# Side-chain swaps in a minibinder against a bacterial pyridoxamine 5'-phosphate oxidase N-terminal domain-containing protein

This site on a bacterial pyridoxamine 5'-phosphate oxidase N-terminal domain-containing protein posed a mixed chemical problem. Nonpolar and aromatic side chains lay among arginines and lysines, so a binder had to cover greasy surface while accommodating positive charge. All structures and effects on binding below are a model's predictions, presumably reasonable guesses but never measured.

Target sequence: MALAVVAEDRFPMLATMDGSQPRVRPVSPVKTDGFTVYIASMRSSNKTAEIEQCAKVELCYLTKDHDQVRVTGIAEAVTEGRTRREIWDANPLLRAYLKSVDNPEFMLYVVRPTHVRFMREWALEYFDVPLE

Starting 90-residue minibinder: SKSRLEELLEDMVDESLDDGYTLEQFLDEFEAFFANFDDDLYPEFRNQGPGGYRFANKREMYDYMRARLRELYPEEYAYRKRHGVRRPRR

Computed backbone of the complex, before any changes:
């Protein structure tokens, strides 16, 4: 059930911290493996500076039927070349826009889940989702 | 000469087709991509259009680019309309 919510909502909301001020915006993950989520960004973006100062983030997925998943996690820069190349090779829009996997503006984050919660719209409680 | 936006759009189509995407699969990804485009990742798309003028918002840019793709690939749009499903790769 929770994985179906993550698969349906292609544009979850990503929450970050800017000092003591929460910030939130939609993102478009470039790869999702279970609840591990990869997000591309420009290095010059505001969220890059925010994540650098505080790596604790949360993703909120919501379906049109209002089922909800929240992924609490740690955002980490992906520097490993094989993983960066794999995502690059799978995403023609990244290739067309950035032209090179080595473009200094190509920032790639992985959000590693520490806690996942699921709620169906008509449920009165959240369910903790086991992580493996 | 072609605008920077048109060149980029053509590059996106070419890369997608080279990866084995059908035009319909590209159009679905394109719609999702630009409807929810993160300004931080692709800021230049907001400022691209015919003659280099700015669009009023992302929706206008997205609608322009989709209309342009329909003009460039009329057979793929005609197939989708008749069948209501994605067309297999030719």
């Amino acid at each position: 059930m929770a994985l179906a919510v993550v698969a349906e909502d292609r544009f979850p909301m990503l929450a970050t911290m800017d000092g003591s001020q929460p910030r939130v915006r939609p993102v478009s993950p470039v790869k999702t493996d279970g609840f591990t989520v990869y997000i591309a960004s420009m290095r010059s973006s505001n969220k890059t500076a925010e994540i650098e100062q505080c790596a604790k983030v949360e993703l909120c997925y919501l379906t049109k039927d209002h089922d909800q998943v929240r992924v609490t996690g740690i955002a980490e820069a992906v520097t490993e070349g094989r993983t960066r190349r794999e995502i690059w090779d799978a995403n023609p829009l990244l290739r067309a826009y950035l032209k090179s996997v080595d473009n200094p503006e190509f920032m790639l984050y992985v959000v590693r889940p520490t806690h996942v919660r699921f709620m169906r719209e008509w449920a009165l409680e959240y369910f903790d989702v086991p992580l493996e | 000469s072609k605008s920077r936006l048109e060149e980029l759009l053509e590059d996106m189509v070419d890369e997608s087709l080279d990866d084995g995407y059908t035009l319909e699969q590209f159009l679905d990804e394109f719609e999702a991509f630009f409807a929810n485009f993160d300004d931080d990742l692709y800021p230049e798309f907001r400022n691209q259009g015919p003659g280099g003028y700015r669009f009023a918002n992302k929706r206008e840019m997205y609608d322009y680019m989709r209309a342009r793709l329909r003009e460039l690939y009329p057979e793929e749009y005609a197939y989708r309309k008749r069948h209501g499903v994605r067309r297999p790769r030719r």

At the start, the binder's first two helices lay against the target helix carrying Pro92, Leu93, Ala96 and Tyr97, and the second also reached target Phe11 and Met42. Binder carboxylates paired with target Arg10, Lys47, Arg95 and Lys99. Every swap below refers to the binder.

Mutant 1. L8W/Y42V may render the binder less potent at binding the target than the starting design. Leu8 in helix 1 and Tyr42 in helix 2 had both packed against target Tyr97, and the mutant could not be placed reliably. The bulky indole may have crowded that ring, or valine may have been too short to reach it.

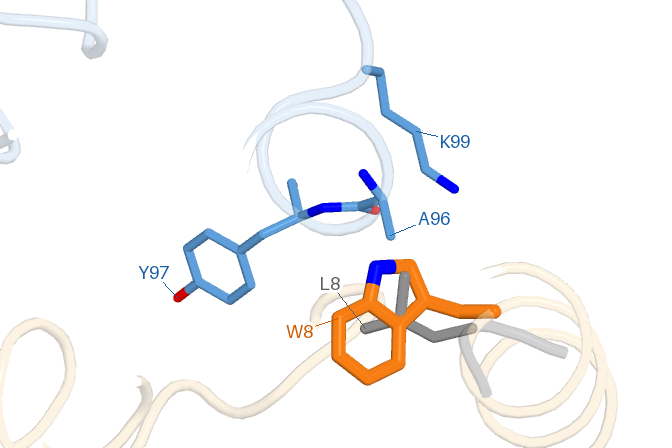
L8W near target Ala96, Tyr97 and Lys99, with the old side chain gray, the new one orange and target residues blue. Only one of the repeated predictions is pictured each time, with dashes for its possible hydrogen bonds; some don't hold up in repeat predictions, and the text doesn't count them.

Mutant 2. N57S/M61L looked like an improvement in the predictions and became the running best. Neither loop position 57 nor position 61 in helix 3 made lasting contact with the target, before or after. Binder Asp19 newly packed against target Pro92, but any effect of the swaps was presumably indirect.

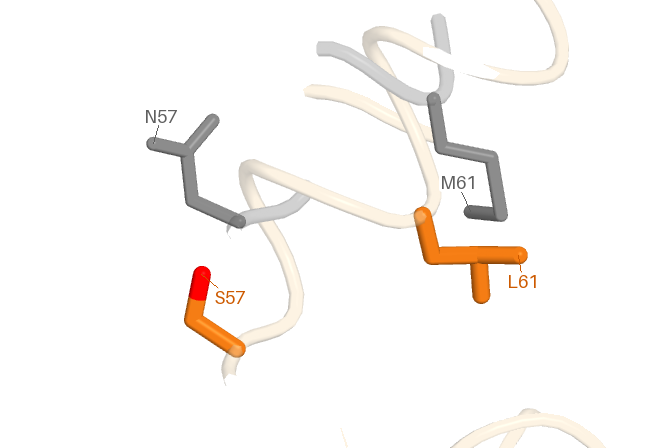
N57S/M61L, with no target residue close enough to draw.

Mutant 3. Under S16T/Q48N, predicted affinity went up, and both swaps were carried forward. In helix 1, Thr16 rested on target Pro92 as serine had, while loop position 48 stayed off the interface. Binder Ala35 gained contact with target Val27, and binder Asp40 left target Ser45. These shifts did not clearly explain the gain.

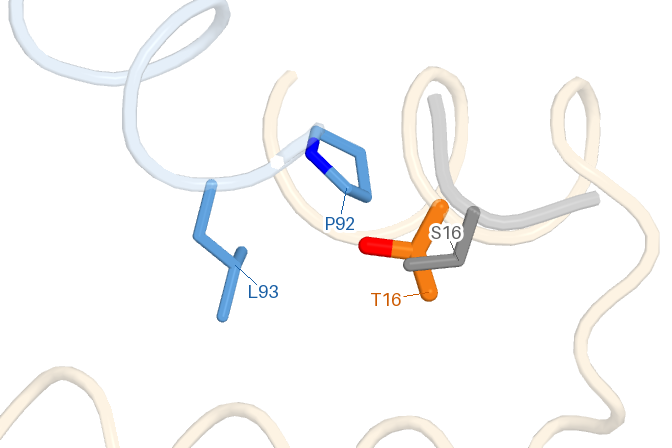
S16T beside target Pro92 and Leu93.

Mutant 4. With D11A/N36I introduced, modelled affinity fell. In helix 1, Asp11 had formed a salt bridge with target Lys99, which alanine only grazed. In helix 2, Asn36 had hydrogen-bonded to the backbone of target Ser28 and, through its own backbone, to target Lys47. Isoleucine instead packed against target Ala40, and binder Phe37 lost target Ser41. The new nonpolar contact apparently did not repay the lost polar ones.

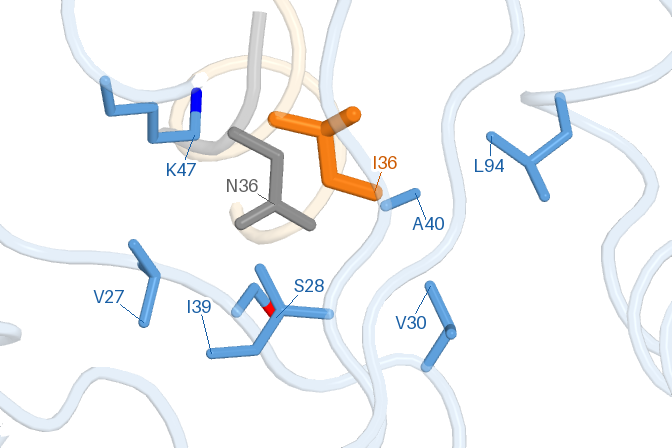
N36I among target Val27, Ser28, Ala40 and Lys47.

Mutant 5. Versus the running best, D19G/E29D/F33Y was predicted to bind far worse, with no dependable binding mode. Asp19 at the end of helix 1 had paired with target Arg95, and Glu29 in helix 2 with target Arg10. Phe33, also in helix 2, had sat against target Leu93, Leu94 and Tyr97. One charge was removed, another pulled back and a hydroxyl added at a greasy patch, and any of these could have hurt.

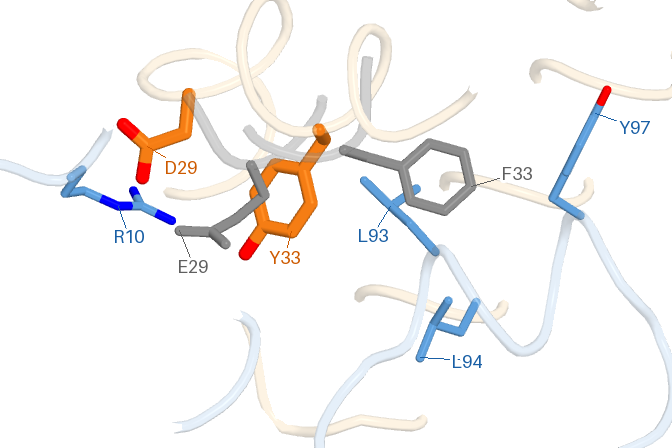
F33Y and E29D laid onto the earlier design's pose, near target Arg10, Leu93, Leu94 and Tyr97.

Mutant 6. D19W/L41W may render the binder far less potent. Asp19 had contacted target Pro92 and Arg95, while Leu41 in helix 2 had leaned on target Tyr97. With two tryptophans, the modelled complex became uncertain. Crowding beside Tyr97 was one plausible cause, though the swaps were not separated.

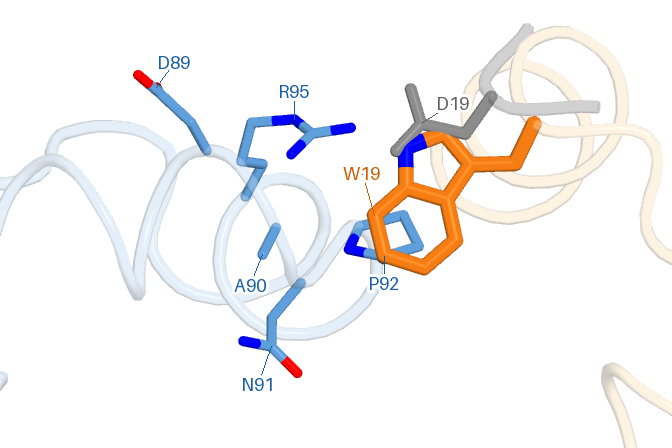
D19W near target Ala90, Pro92 and Arg95.

Mutant 7. M12F/D19T/D39S looked like a large step backward, and the model found no convincing placement. Met12 in helix 1 had spanned target Leu93, Ala96 and Tyr97, where a rigid ring may fit less well than a flexible chain. Threonine also removed the charge facing target Arg95. Asp39 in helix 2 had held no steady contact.

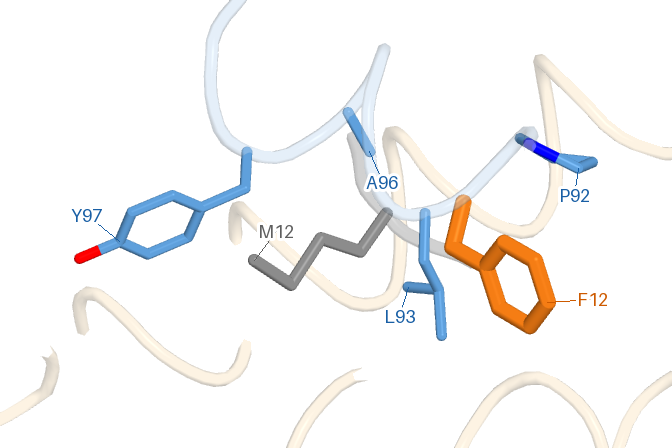
M12F beside target Pro92, Leu93, Ala96 and Tyr97.

Mutant 8. Under F26Y/A32Q, expected affinity went down sharply, and the docking became unreliable. In helix 2, Phe26 had packed against target Leu93, and Ala32 against target Phe11. Both swaps brought larger, more polar groups to nonpolar partners, probably at a cost in space or hydration.

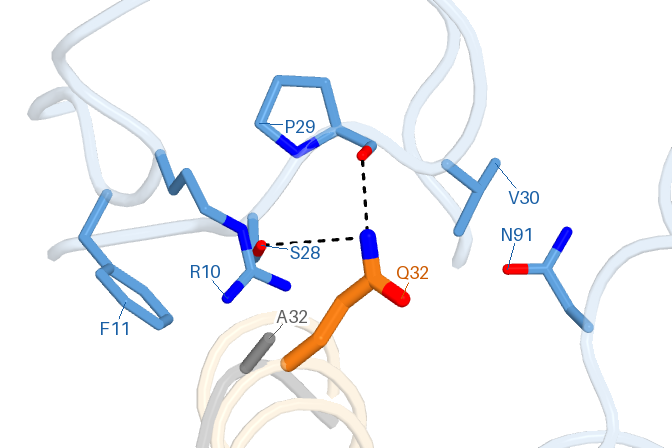
A32Q near target Arg10, Phe11 and Ser28.

Mutant 9. With D19A/A32S/R46K introduced, predicted affinity fell steeply, leaving no trustworthy complex. Alanine could not keep the salt bridge to target Arg95, and serine put a hydroxyl where Ala32 had met target Phe11. Loop residue Arg46 had made no lasting contact. The size of the drop was hard to explain from such modest changes.

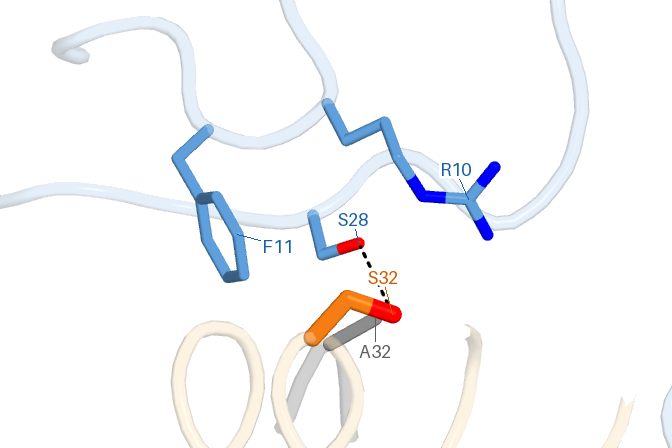
A32S near target Arg10, Phe11 and Ser28.

Mutant 10. Versus the running best, E15D/Y21A/F33A was computed to bind far worse and lacked a clear orientation. Glu15 in helix 1 had lain across target Pro92 and Ala96 while pairing with target Arg95. Loop residue Tyr21 had covered the same proline, and Phe33 the target's Leu93, Leu94 and Tyr97. Shortening all three probably stripped away too much packing.

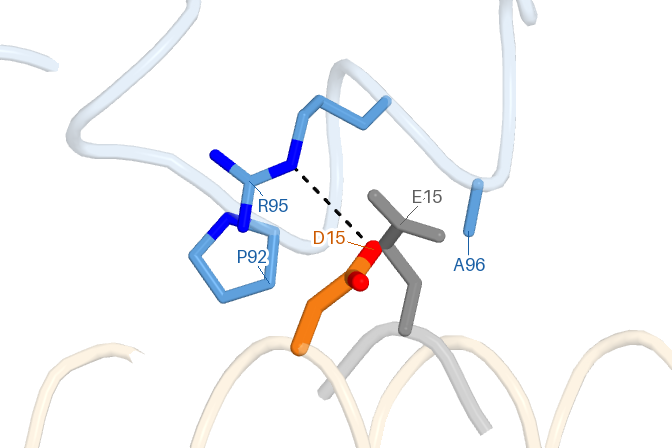
E15D beside target Pro92, Arg95 and Ala96.

Mutant 11. E29Q/F33Y may render the binder much less potent, and its position on the target was again unresolved. Glutamine kept the length of Glu29 but lacked the charge for target Arg10. Tyrosine again brought a hydroxyl toward the target's leucines. Its recurrence from mutant 5 made it a suspect, but both mutants also altered Glu29.

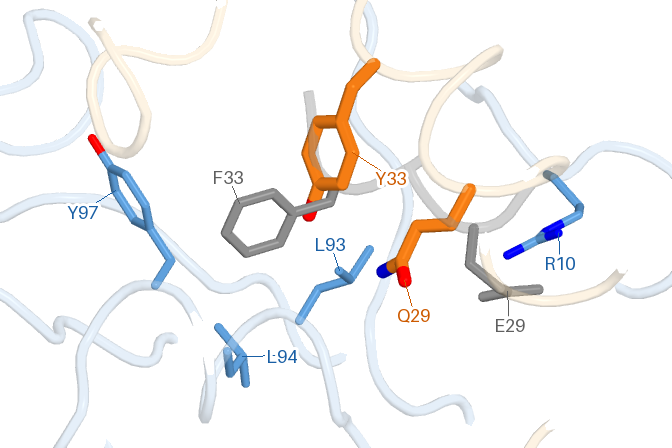
F33Y and E29Q laid onto the earlier design's pose, near target Arg10, Leu93, Leu94 and Tyr97.

Mutant 12. A32E/F37N looked like a major setback in the model, which settled on no firm arrangement. Phe37 in helix 2 had bridged the target's strand residues Ala40, Ser41 and Met42 and its helix residues Leu94 and Tyr97. A small amide was unlikely to fill that space, and glutamate added charge where Ala32 had touched target Phe11.

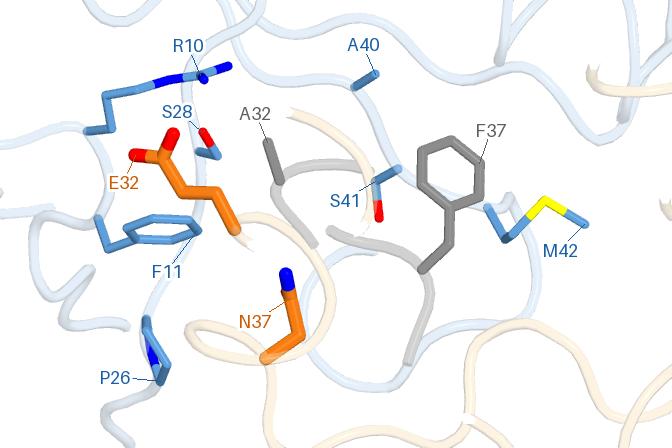
F37N and A32E laid onto the earlier design's pose, near target Arg10, Phe11, Ala40, Ser41 and Met42.

Mutant 13. Under M12T/L41T, predicted affinity went down. Thr12 kept target Leu93 but lost Ala96 and Tyr97, which methionine had reached. Thr41 still touched target Tyr97, as leucine had, while binder Asp19 slipped off target Pro92. The shorter, more polar side chains seemed to cover the target helix less fully.

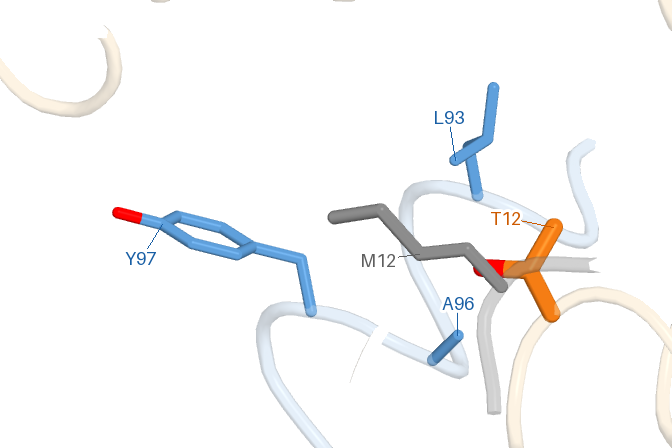
M12T beside target Leu93, Ala96 and Tyr97.

Mutant 14. With F37Y/E44Q introduced, computed affinity fell a long way, and no reliable complex emerged. Glu44 in helix 2 had only brushed target Tyr97, whereas Phe37 had nestled between the target's strand and helix. The likelier explanation was that this space did not suit an added hydroxyl, though neither swap was tested alone.

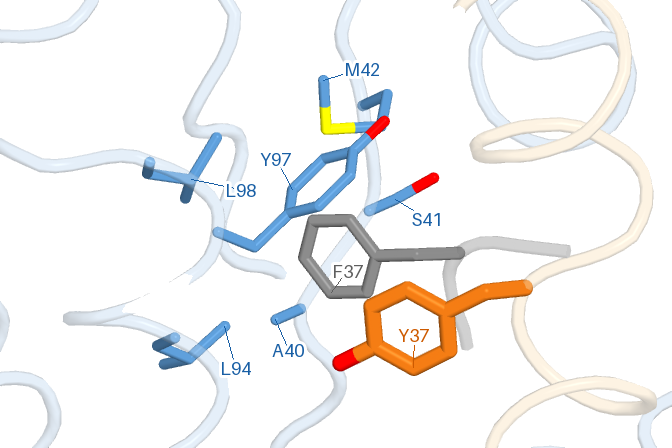
F37Y among target Ala40, Ser41, Met42, Leu94, Tyr97 and Leu98.

Mutant 15. Versus the running best, F33V/D39Q was predicted to bind far worse, without a credible placement. Asp39 had no steady partner, which pointed toward position 33. Valine was nonpolar but probably too short to replace the ring against target Leu93, Leu94 and Tyr97.

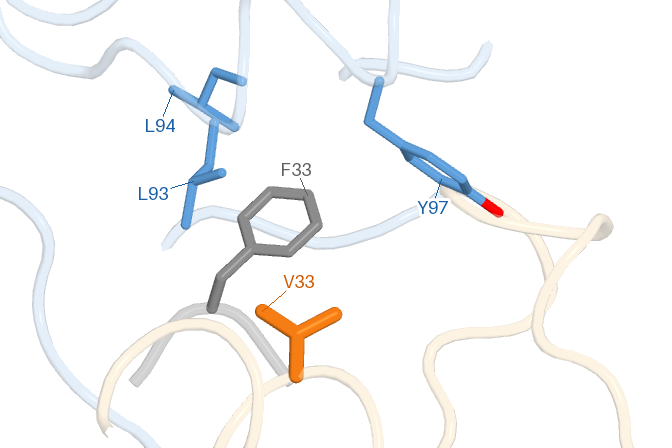
F33V laid onto the earlier design's pose, beside target Leu93, Leu94 and Tyr97.

Mutant 16. T16S/F26L/P74E may render the binder far more potent, and it became the running best. Thr16 had packed against target Pro92, while the restored serine only skimmed Pro92 and Leu93. Leu26 kept the contact that phenylalanine had made with target Leu93, and position 74 in helix 3 stayed off the interface. Binder Leu8 and Asp11 gained target Ala96, while binder Ala35 lost target Val27. The smaller side chains perhaps let helix 1 settle closer, but no single swap could be credited.

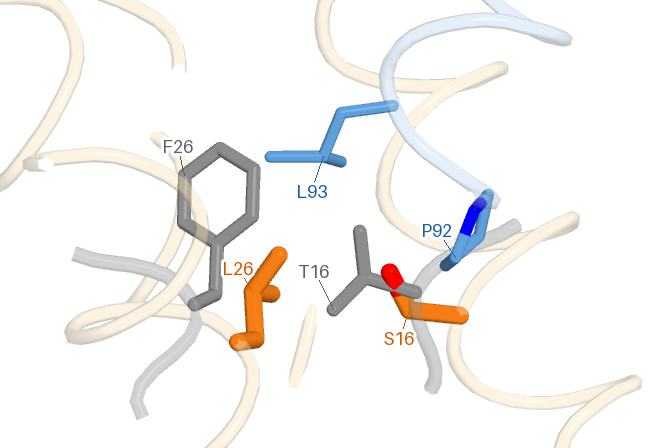
T16S and F26L beside target Pro92 and Leu93.

Mutant 17. L8I/D19Y looked like a wash in the predictions and was not kept. Leu8 had packed against target Ala96 and Tyr97, which isoleucine only grazed. Tyr19 traded the salt bridge with target Arg95 for packing against target Ala90 and Pro92, and binder Glu15 lost its packing on that arginine. The Asp19 salt bridge thus seemed replaceable, at least here.

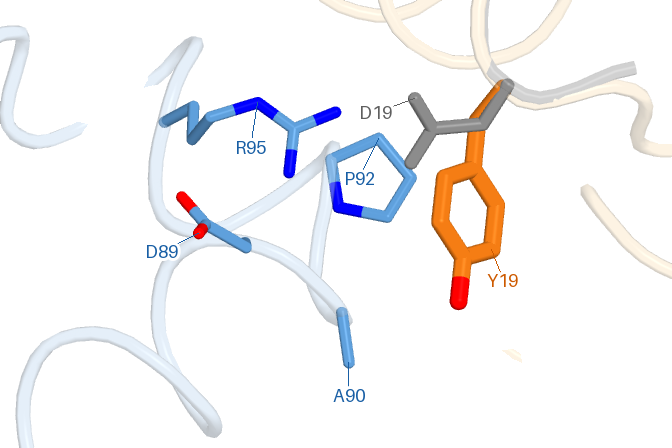
D19Y near target Asp89, Ala90, Pro92 and Arg95.

The best design overall was mutant 16, carrying F26L/Q48N/N57S/M61L/P74E, with position 16 back at serine. It was predicted to bind far better than the start, through a confidently modelled interface.

Final sequence: SKSRLEELLEDMVDESLDDGYTLEQLLDEFEAFFANFDDDLYPEFRNNGPGGYRFASKRELYDYMRARLRELYEEEYAYRKRHGVRRPRR

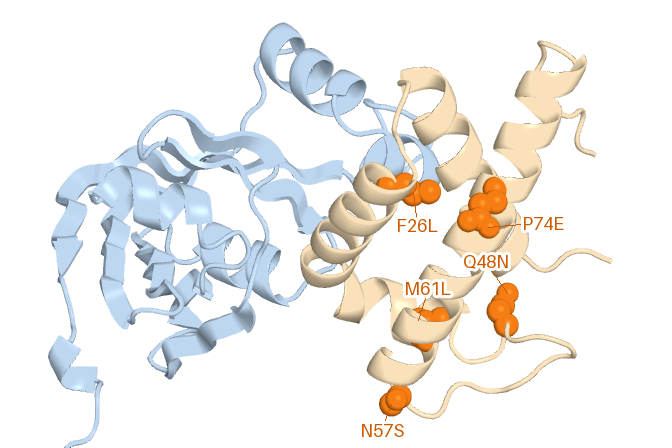
The final complex, with the target pale blue, the binder pale orange and side chains that differ from the start as orange spheres.

The predictions favored a nonpolar core against target Leu93, Leu94, Ala96 and Tyr97. It rested on binder Phe33 and Phe37, the latter also reaching target Ala40, Ser41 and Met42. Flexible Met12, leucines at 8, 26 and 41, and Tyr21 over target Pro92 surrounded them. At the rim, the favored design paired binder Asp11 with target Lys99, Glu15 and Asp19 with Arg95, and Glu29 with Arg10. Binder Asn36 hydrogen-bonded to the backbone of target Ser28, and binder Glu44 to target Tyr97. Position 19 could also take tyrosine.

Since swaps always came in groups, the cautions remained inferences. The predictions disfavored mutants that shrank or added a hydroxyl to Phe33 or Phe37, put tryptophan at 8 or 41, replaced Met12 with a ring or a short polar side chain, or made Ala32 polar.